Designing a minibinder against a SpoU-type methyltransferase domain

The target was a tRNA/rRNA methyltransferase SpoU type domain-containing protein from Thermoproteota.

Target sequence: MNLSVIFYHPKNPQNLHDVAALAASLRARLYVVPRPGVDYKLEMLQGRLRSRLVMVGSLAEAVDRIGDANYIVLETYGNKYLHEVKMEGDSIVLVIGAEDYGIPPSLLEALKRPVTVAKIPTAVQGMSYNVAASLAMALYEVYRRLRAGSP

Starting binder sequence: DEDEKIEELFELFFEAVELLSSDDEDADEKIEEKLKRMKELSEEVDFELGEAIIRFVERQFRRRLRRRR

The predicted pose of the binder on its target:
Amino acid sequence: MNLSVIFYHPKNPQNLHDVAALAASLRARLYVVPRPGVDYKLEMLQGRLRSRLVMVGSLAEAVDRIGDANYIVLETYGNKYLHEVKMEGDSIVLVIGAEDYGIPPSLLEALKRPVTVAKIPTAVQGMSYNVAASLAMALYEVYRRLRAGSP
Amino acid sequence: DEDEKIEELFELFFEAVELLSSDDEDADEKIEEKLKRMKELSEEVDFELGEAIIRFVERQFRRRLRRRR
Repeated sequence: MNLSVIFYHPKNPQNLHDVAALAASLRARLYVVPRPGVDYKLEMLQGRLRSRLVMVGSLAEAVDRIGDANYIVLETYGNKYLHEVKMEGDSIVLVIGAEDYGIPPSLLEALKRPVTVAKIPTAVQGMSYNVAASLAMALYEVYRRLRAGSP
Repeated sequence: DEDEKIEELFELFFEAVELLSSDDEDADEKIEEKLKRMKELSEEVDFELGEAIIRFVERQFRRRLRRRR
């Protein structure tokens, strides 16, 4: 089973670095859609993590390169909680968005592949988790499913 | 059991993440206690994601402490 992460328009280099470390912990490939004008300070990232990182020009390009997969977008406007989402198939892609504006829904609607938009329950209504924390929680859901389904 | 330890590790992670956003006066002490327990659990299992989330919480906690001085 293949696992990938797409990080759309990271703002804070530290969040990108945290995301890279988290993705690597489950051997996921990290695709980054860079935000114009942001220096991600990749020279400060550990070489092992940097080698797993692929820069792409757009969300659509990332999706085109990954291909057939179960695409799960982590966003507060999702209609499903993450624990309710099916994580079936040979390939799972977790998509996280910009810290300040997430992923515009119109961008998701323009993709040629269906996506599932999932949210993570919060203890405080209206609160949103740091993007790396959200990813860590989603990676745990993938991990649990892999252990339960692993022959 | 190892699965129970991993589950507890993530329960502590979830709680720590919520505390990192909290204004509670006891939040810093609670985060520190949870980190200590997470590290103890992590030593009892072979769990790379667990190690990664511990380092993440440590980094976030250091940033929080610098801001709150």

Every structure and outcome here was computed, and nothing was measured.

The first candidate, E7N+V17Y+E18L, was predicted to leave binding about unchanged. All three positions lay on the binder's first helix. Asn7 formed a hydrogen bond to target Tyr140, which Glu7 had only grazed. Tyr17 kept valine's packing against target Tyr129 and Ala133 and added a hydrogen bond to the backbone of Asn130, while binder Ile53 settled against target Ala136. Leu18, however, gave up glutamate's hydrogen bond and most of its packing with target Tyr129. Gains and losses may have cancelled, and the starting design remained the incumbent.

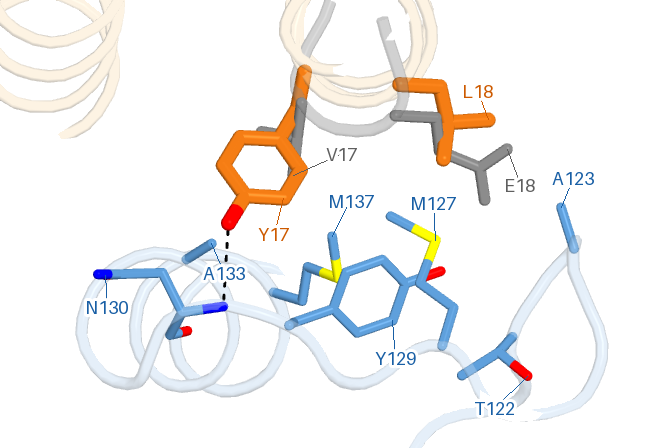
V17Y and E18L near target Tyr129, Asn130 and Ala133, with old side chains in gray, new ones in orange and target residues in blue. Each close-up shows one of several predicted models, with close polar atoms joined by dashes; a bond that most other predictions lack is treated as absent in the text.

F13H+I53L was predicted to weaken binding greatly, and the candidate could not be placed reliably on the target. Phe13, on the first helix, had rested on target Ala133, Ala136 and Met137, whereas Ile53, on the third, had only brushed Leu22 and Ala136. A polar histidine on that hydrophobic patch seemed the likelier cause, although the edits were not separated.

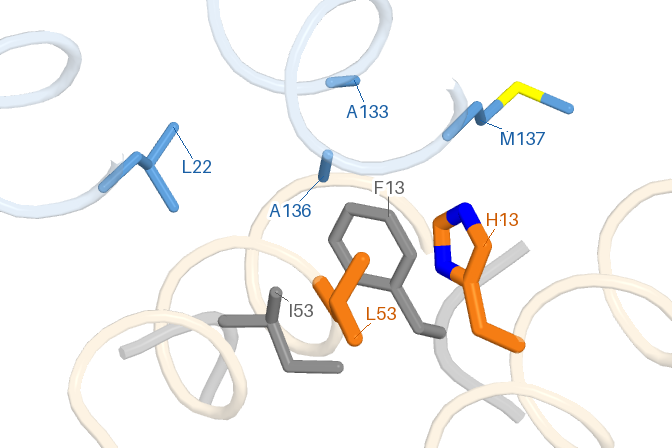
F13H and I53L with target Leu22, Ala133, Ala136 and Met137.

For E18A+L49E, the prediction was sharply diminished binding, with no dependable bound structure. Alanine could not supply Glu18's hydrogen bond to target Tyr129, but the first candidate had lost that bond at no net cost. Suspicion therefore fell on binder position 49, in the third helix, where leucine had lain against target Ser25 and Leu139. Burying a carboxylate beside a hydrophobic side chain is generally expensive.

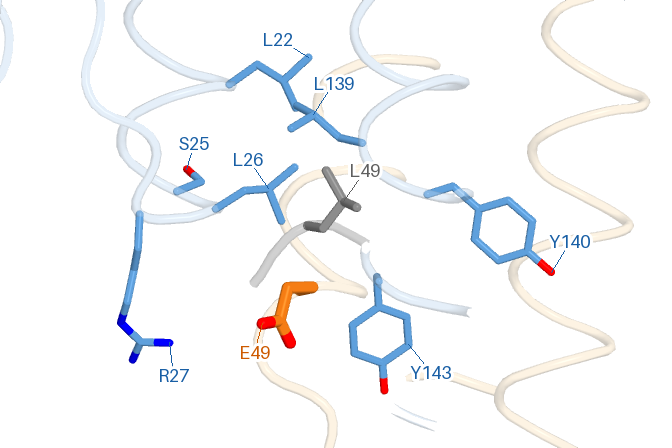
L49E among target Leu22, Ser25, Leu26, Leu139 and Tyr140.

The combination E7F+E48Q+Q60L was predicted to weaken binding severely, and its position on the target was uncertain. In the incumbent, Glu48 of the third helix leaned on target Ser25, while Glu7 and Gln60 scarcely reached target Tyr140 and Asp18, respectively. The edits removed negative charge and added hydrophobic groups at the rim, but such modest contacts did not explain so large a loss.

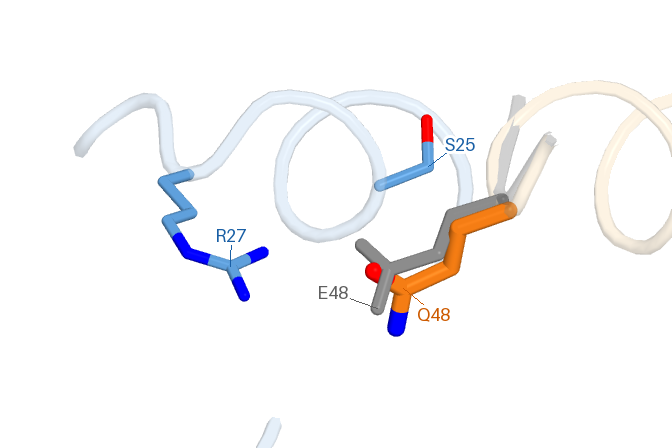
E48Q beside target Ser25 and Arg27, with the variant laid onto the earlier design's pose.

V17N+F56H was predicted to diminish binding. Asn17 stayed against target Tyr129 but exchanged Ala133 for Met137. On the third helix, Phe56 had covered target Asp18, Ala132 and Ala133; the smaller histidine kept only Ala133 of these and picked up Asn130. Both edits brought polar groups to an alanine-rich surface, which probably repaid little of the cost of stripping water from them.

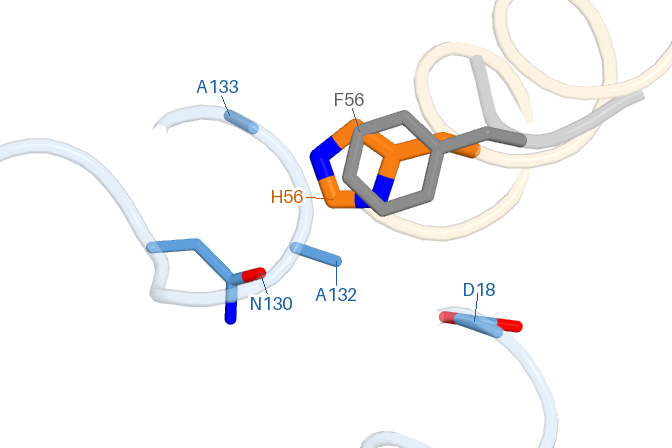
F56H with target Asp18, Asn130, Ala132 and Ala133.

With F13I+L49V, binding was predicted to weaken. Ile13 left the target's Ala133, Ala136 and Met137 for Tyr140, and Val49 moved from Ser25 and Leu139 to Leu26, Tyr140 and Tyr143. Binder Ile6 traded target Tyr143 for Arg144, Arg147 and a backbone hydrogen bond with Tyr140. Binder Asp3 lost its salt bridge to target Arg147, and binder Glu48 came away from Ser25. Both new side chains were hydrophobic, so the shift suggested that size and shape mattered too.

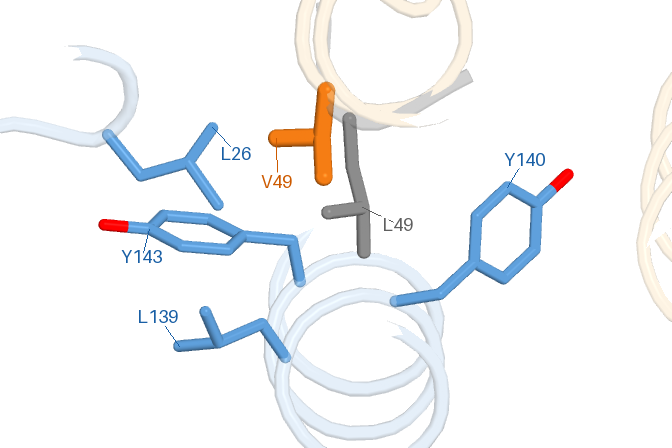
L49V with target Leu26, Leu139, Tyr140 and Tyr143, with the old binder laid onto the new pose.

The candidate E2T+F14H+E48Y was predicted to diminish binding. Near the binder's amino terminus, Thr2 lost glutamate's faint contact with target Arg147, while Tyr48 lay on target Ser25 as Glu48 had. On the first helix, Phe14 had touched both target Tyr129 and Met137, and histidine retained only the methionine. Greater polarity beside Met137 may have hurt, as may the loss of the acidic side chains.

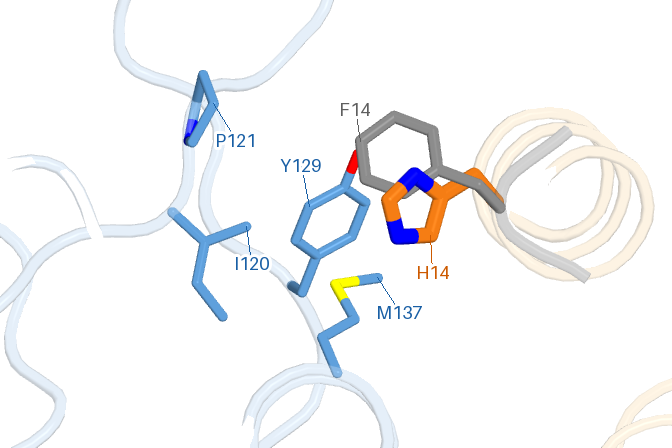
F14H near target Ile120, Pro121, Tyr129 and Met137.

A large fall in binding was predicted for F13Y+R59I, which yielded no trustworthy complex. Tyrosine added a hydroxyl to the ring that had sat on target Ala133, Ala136 and Met137, whose side chains offered it no good partner. Isoleucine removed the salt bridge from Arg59, on the binder's third helix, to target Asp18. Either change could have been responsible, and the starting design was still the incumbent.

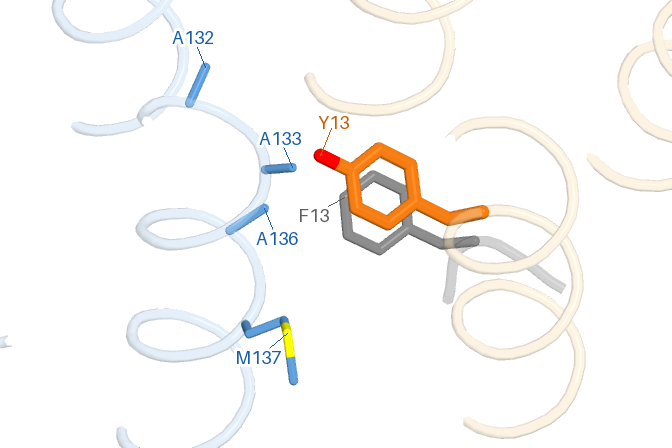
F13Y with target Ala132, Ala133, Ala136 and Met137.

E18D+F56W was predicted to strengthen binding. The binder's shorter Asp18 kept the hydrogen bond to target Tyr129, though not glutamate's packing. Trp56 preserved phenylalanine's contacts with target Asp18, Ala132 and Ala133, extended to Asn130, and formed a hydrogen bond to the target's Asp18. The broader indole ring plausibly covered this surface better, although neither edit was tested alone. This candidate became the incumbent, and both edits were carried forward.

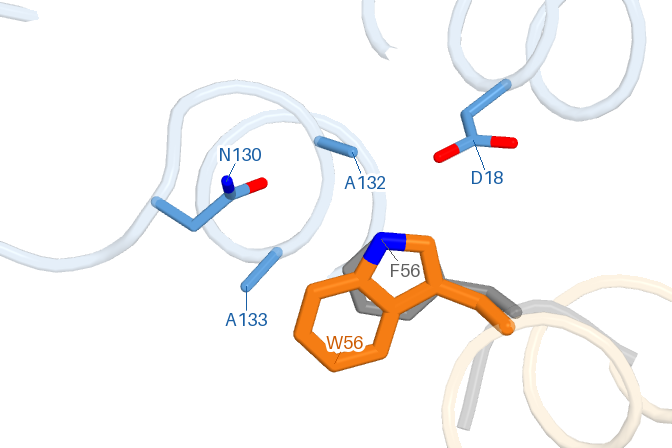
F56W with target Asp18, Asn130, Ala132 and Ala133.

Made on the new incumbent, D3E+W56H was predicted to diminish binding greatly. Glu3, on the first helix, retained the salt bridge to target Arg147. His56 lost tryptophan's hydrogen bond and only skimmed target Asp18, Asn130, Ala132 and Ala133. Together with the earlier histidine candidate, this suggested that binder position 56 needed a large, mostly nonpolar ring.

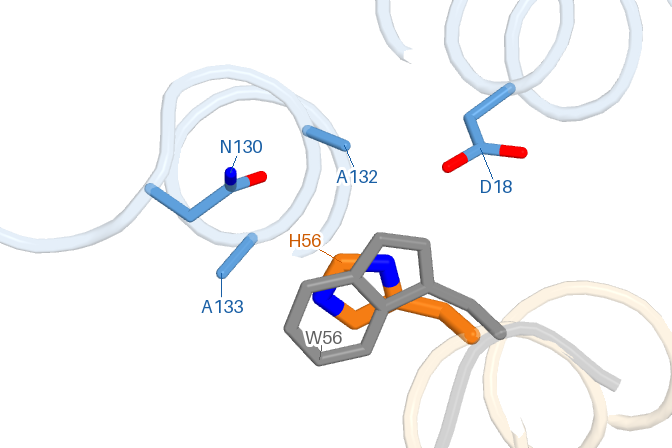
W56H with target Asp18, Asn130, Ala132 and Ala133.

F10V+F47V was predicted to weaken binding. Val10, on the first helix, still met target Tyr140, and Val47, in a binder loop, still met target Tyr143. There were even gains, with binder Glu2 forming a salt bridge to target Arg147 and binder Ala52 packing against Leu22. The contacts alone thus did not explain the result, though valine presumably covered less of each tyrosine than phenylalanine had.

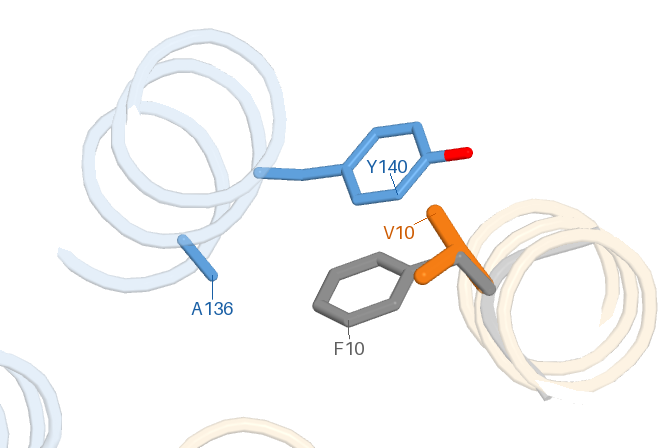
F10V beside target Ala136 and Tyr140.

Little change in binding was predicted for E7W+F14Y+Q60A. Trp7 was as marginal a neighbor of target Tyr140 as glutamate had been. Tyr14 packed against target Met137, just as Phe14 did in the incumbent, and Ala60 gave up only a glancing contact with target Asp18. These positions apparently had some latitude, but the edits were not kept.

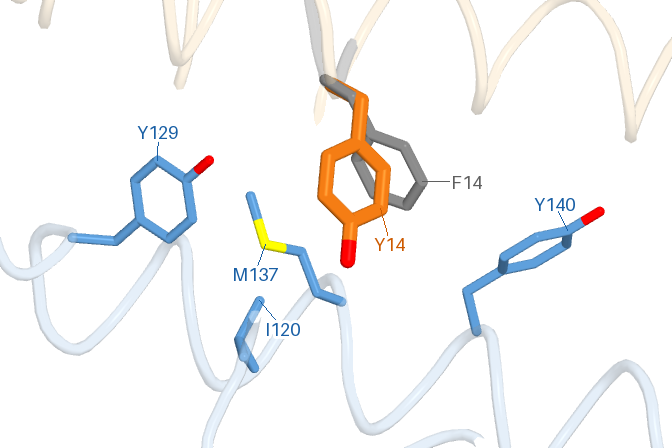
F14Y among target Ile120, Tyr129, Met137 and Tyr140.

D3N+L49Y+Q60S was predicted to diminish binding drastically, and no reliable placement emerged. Asparagine removed the charge that had paired binder Asp3 with target Arg147, while Gln60 had little contact to lose. The incumbent's Leu49 nestled among target Ser25, Leu26, Leu139 and Tyr140. A long, rigid tyrosine may have fitted that hollow poorly, though the lost salt bridge could also have contributed.

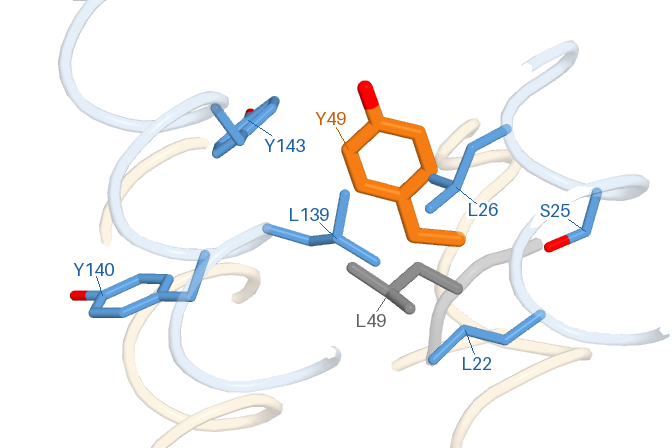
L49Y among target Ser25, Leu26, Leu139, Tyr140 and Tyr143.

I6V+E7R, on the first helix, was predicted to leave binding much as it was. Val6 maintained isoleucine's packing against target Tyr143, and Arg7, like glutamate, hardly reached Tyr140. That even a charge reversal was tolerated suggested that binder position 7 lay at the edge of the interface. The incumbent stood.

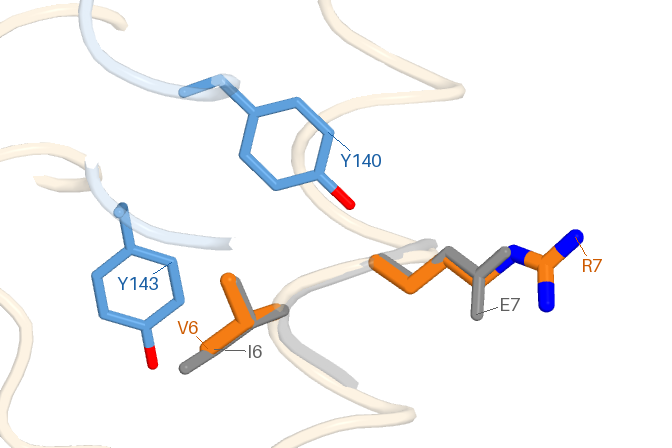
I6V and E7R near target Tyr140 and Tyr143.

The pair F10Y+L49A was predicted to weaken binding greatly. Tyr10 stayed against target Tyr140, as phenylalanine had. Ala49 lost leucine's contacts with target Leu139 and Tyr140 and only brushed Ser25 and Leu26, while binder Phe13 slipped off target Met137. An underfilled hollow was the likeliest explanation. Along with the glutamate, valine and tyrosine candidates, this pointed to a close fit for leucine at position 49.

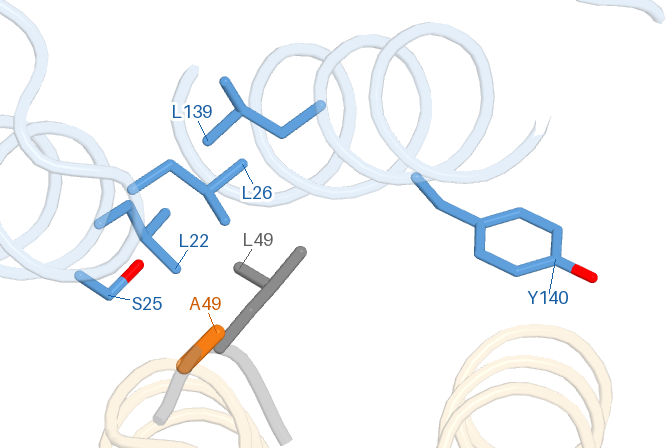
L49A among target Leu22, Ser25, Leu26, Leu139 and Tyr140.

For I53Q+W56Q+R63L, all on the third helix, binding was predicted to diminish steeply, and the complex could not be modelled with confidence. Ile53 had only lightly touched target Leu22 and Ala136, as Arg63 had target Gln14. Trp56, by contrast, had spread across target Asp18, Asn130, Ala132 and Ala133. Glutamine can form hydrogen bonds but lacks a broad nonpolar face, and the loss of that face probably mattered most.

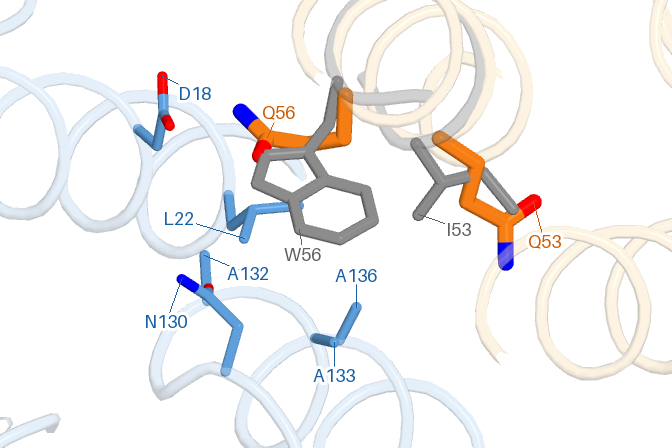
W56Q and I53Q near target Asp18, Leu22, Ala132, Ala133 and Ala136, with the variant laid onto the earlier design's pose.

F14V+A52L+F61L was predicted to boost binding. On the third helix, Ala52 had only grazed target Leu22 and Ser25, whereas Leu52 packed against Ala21 and Leu22, plausibly filling spare room. Val14 kept the contact with target Met137, and position 61 made no lasting contact before or after. Binder Ile6 gained target Tyr140, and binder Asp18 gained Ala123. Trp56 lost both its hydrogen bond and its packing with target Asp18, so these were apparently dispensable. No edit was isolated, and all three entered the new incumbent.

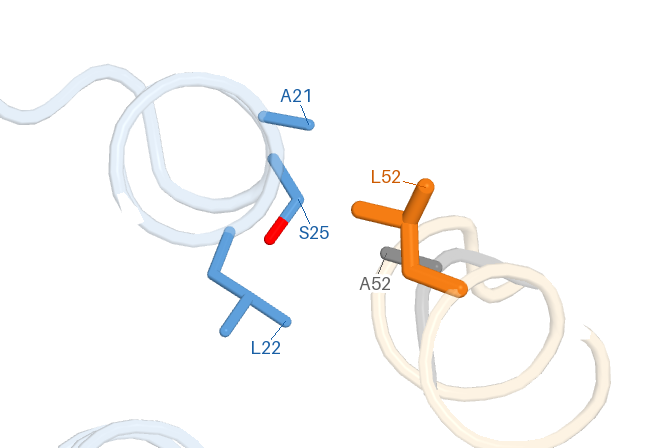
A52L with target Ala21, Leu22 and Ser25.

The best design overall was therefore F14V+E18D+A52L+F56W+F61L. It was predicted to bind far more strongly than the starting design, and its interface was modelled with confidence.

Final binder sequence: DEDEKIEELFELFVEAVDLLSSDDEDADEKIEEKLKRMKELSEEVDFELGELIIRWVERQLRRRLRRRR

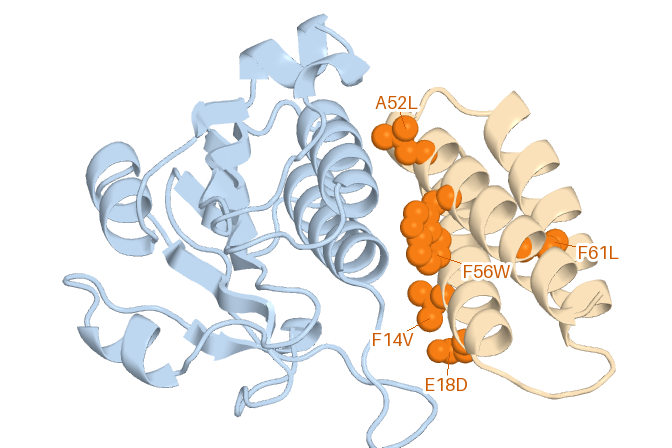
The whole final complex, with the target in pale blue, the binder in pale orange and side chains that differ from the start as orange spheres.

The predictions favored a hydrophobic center built from the binder's first and third helices, although grouped edits made each preference an inference. Binder Phe13 suited target Ala133, Ala136 and Met137, Leu49 suited Leu139 and Tyr140, and Leu52 suited Ala21 and Leu22. Position 56 called for a large aromatic over target Asn130, Ala132 and Ala133, with tryptophan in the best design. Phenylalanines at binder positions 10 and 47 met target Tyr140 and Tyr143, while smaller hydrophobic side chains sufficed at 6, 14 and 17.

Around that center, the favored design paired binder Asp3 with target Arg147, binder Glu48 with target Arg48, and binder Arg59 with target Asp18, while the binder's own Asp18 hydrogen-bonded to target Tyr129. The predictions argued against replacing Phe13 or Leu49, even with other hydrophobic residues, against shrinking both Phe10 and Phe47, and against putting histidine or glutamine at position 56. They favored filling the nonpolar surface with side chains of matching size and keeping charges at its edge.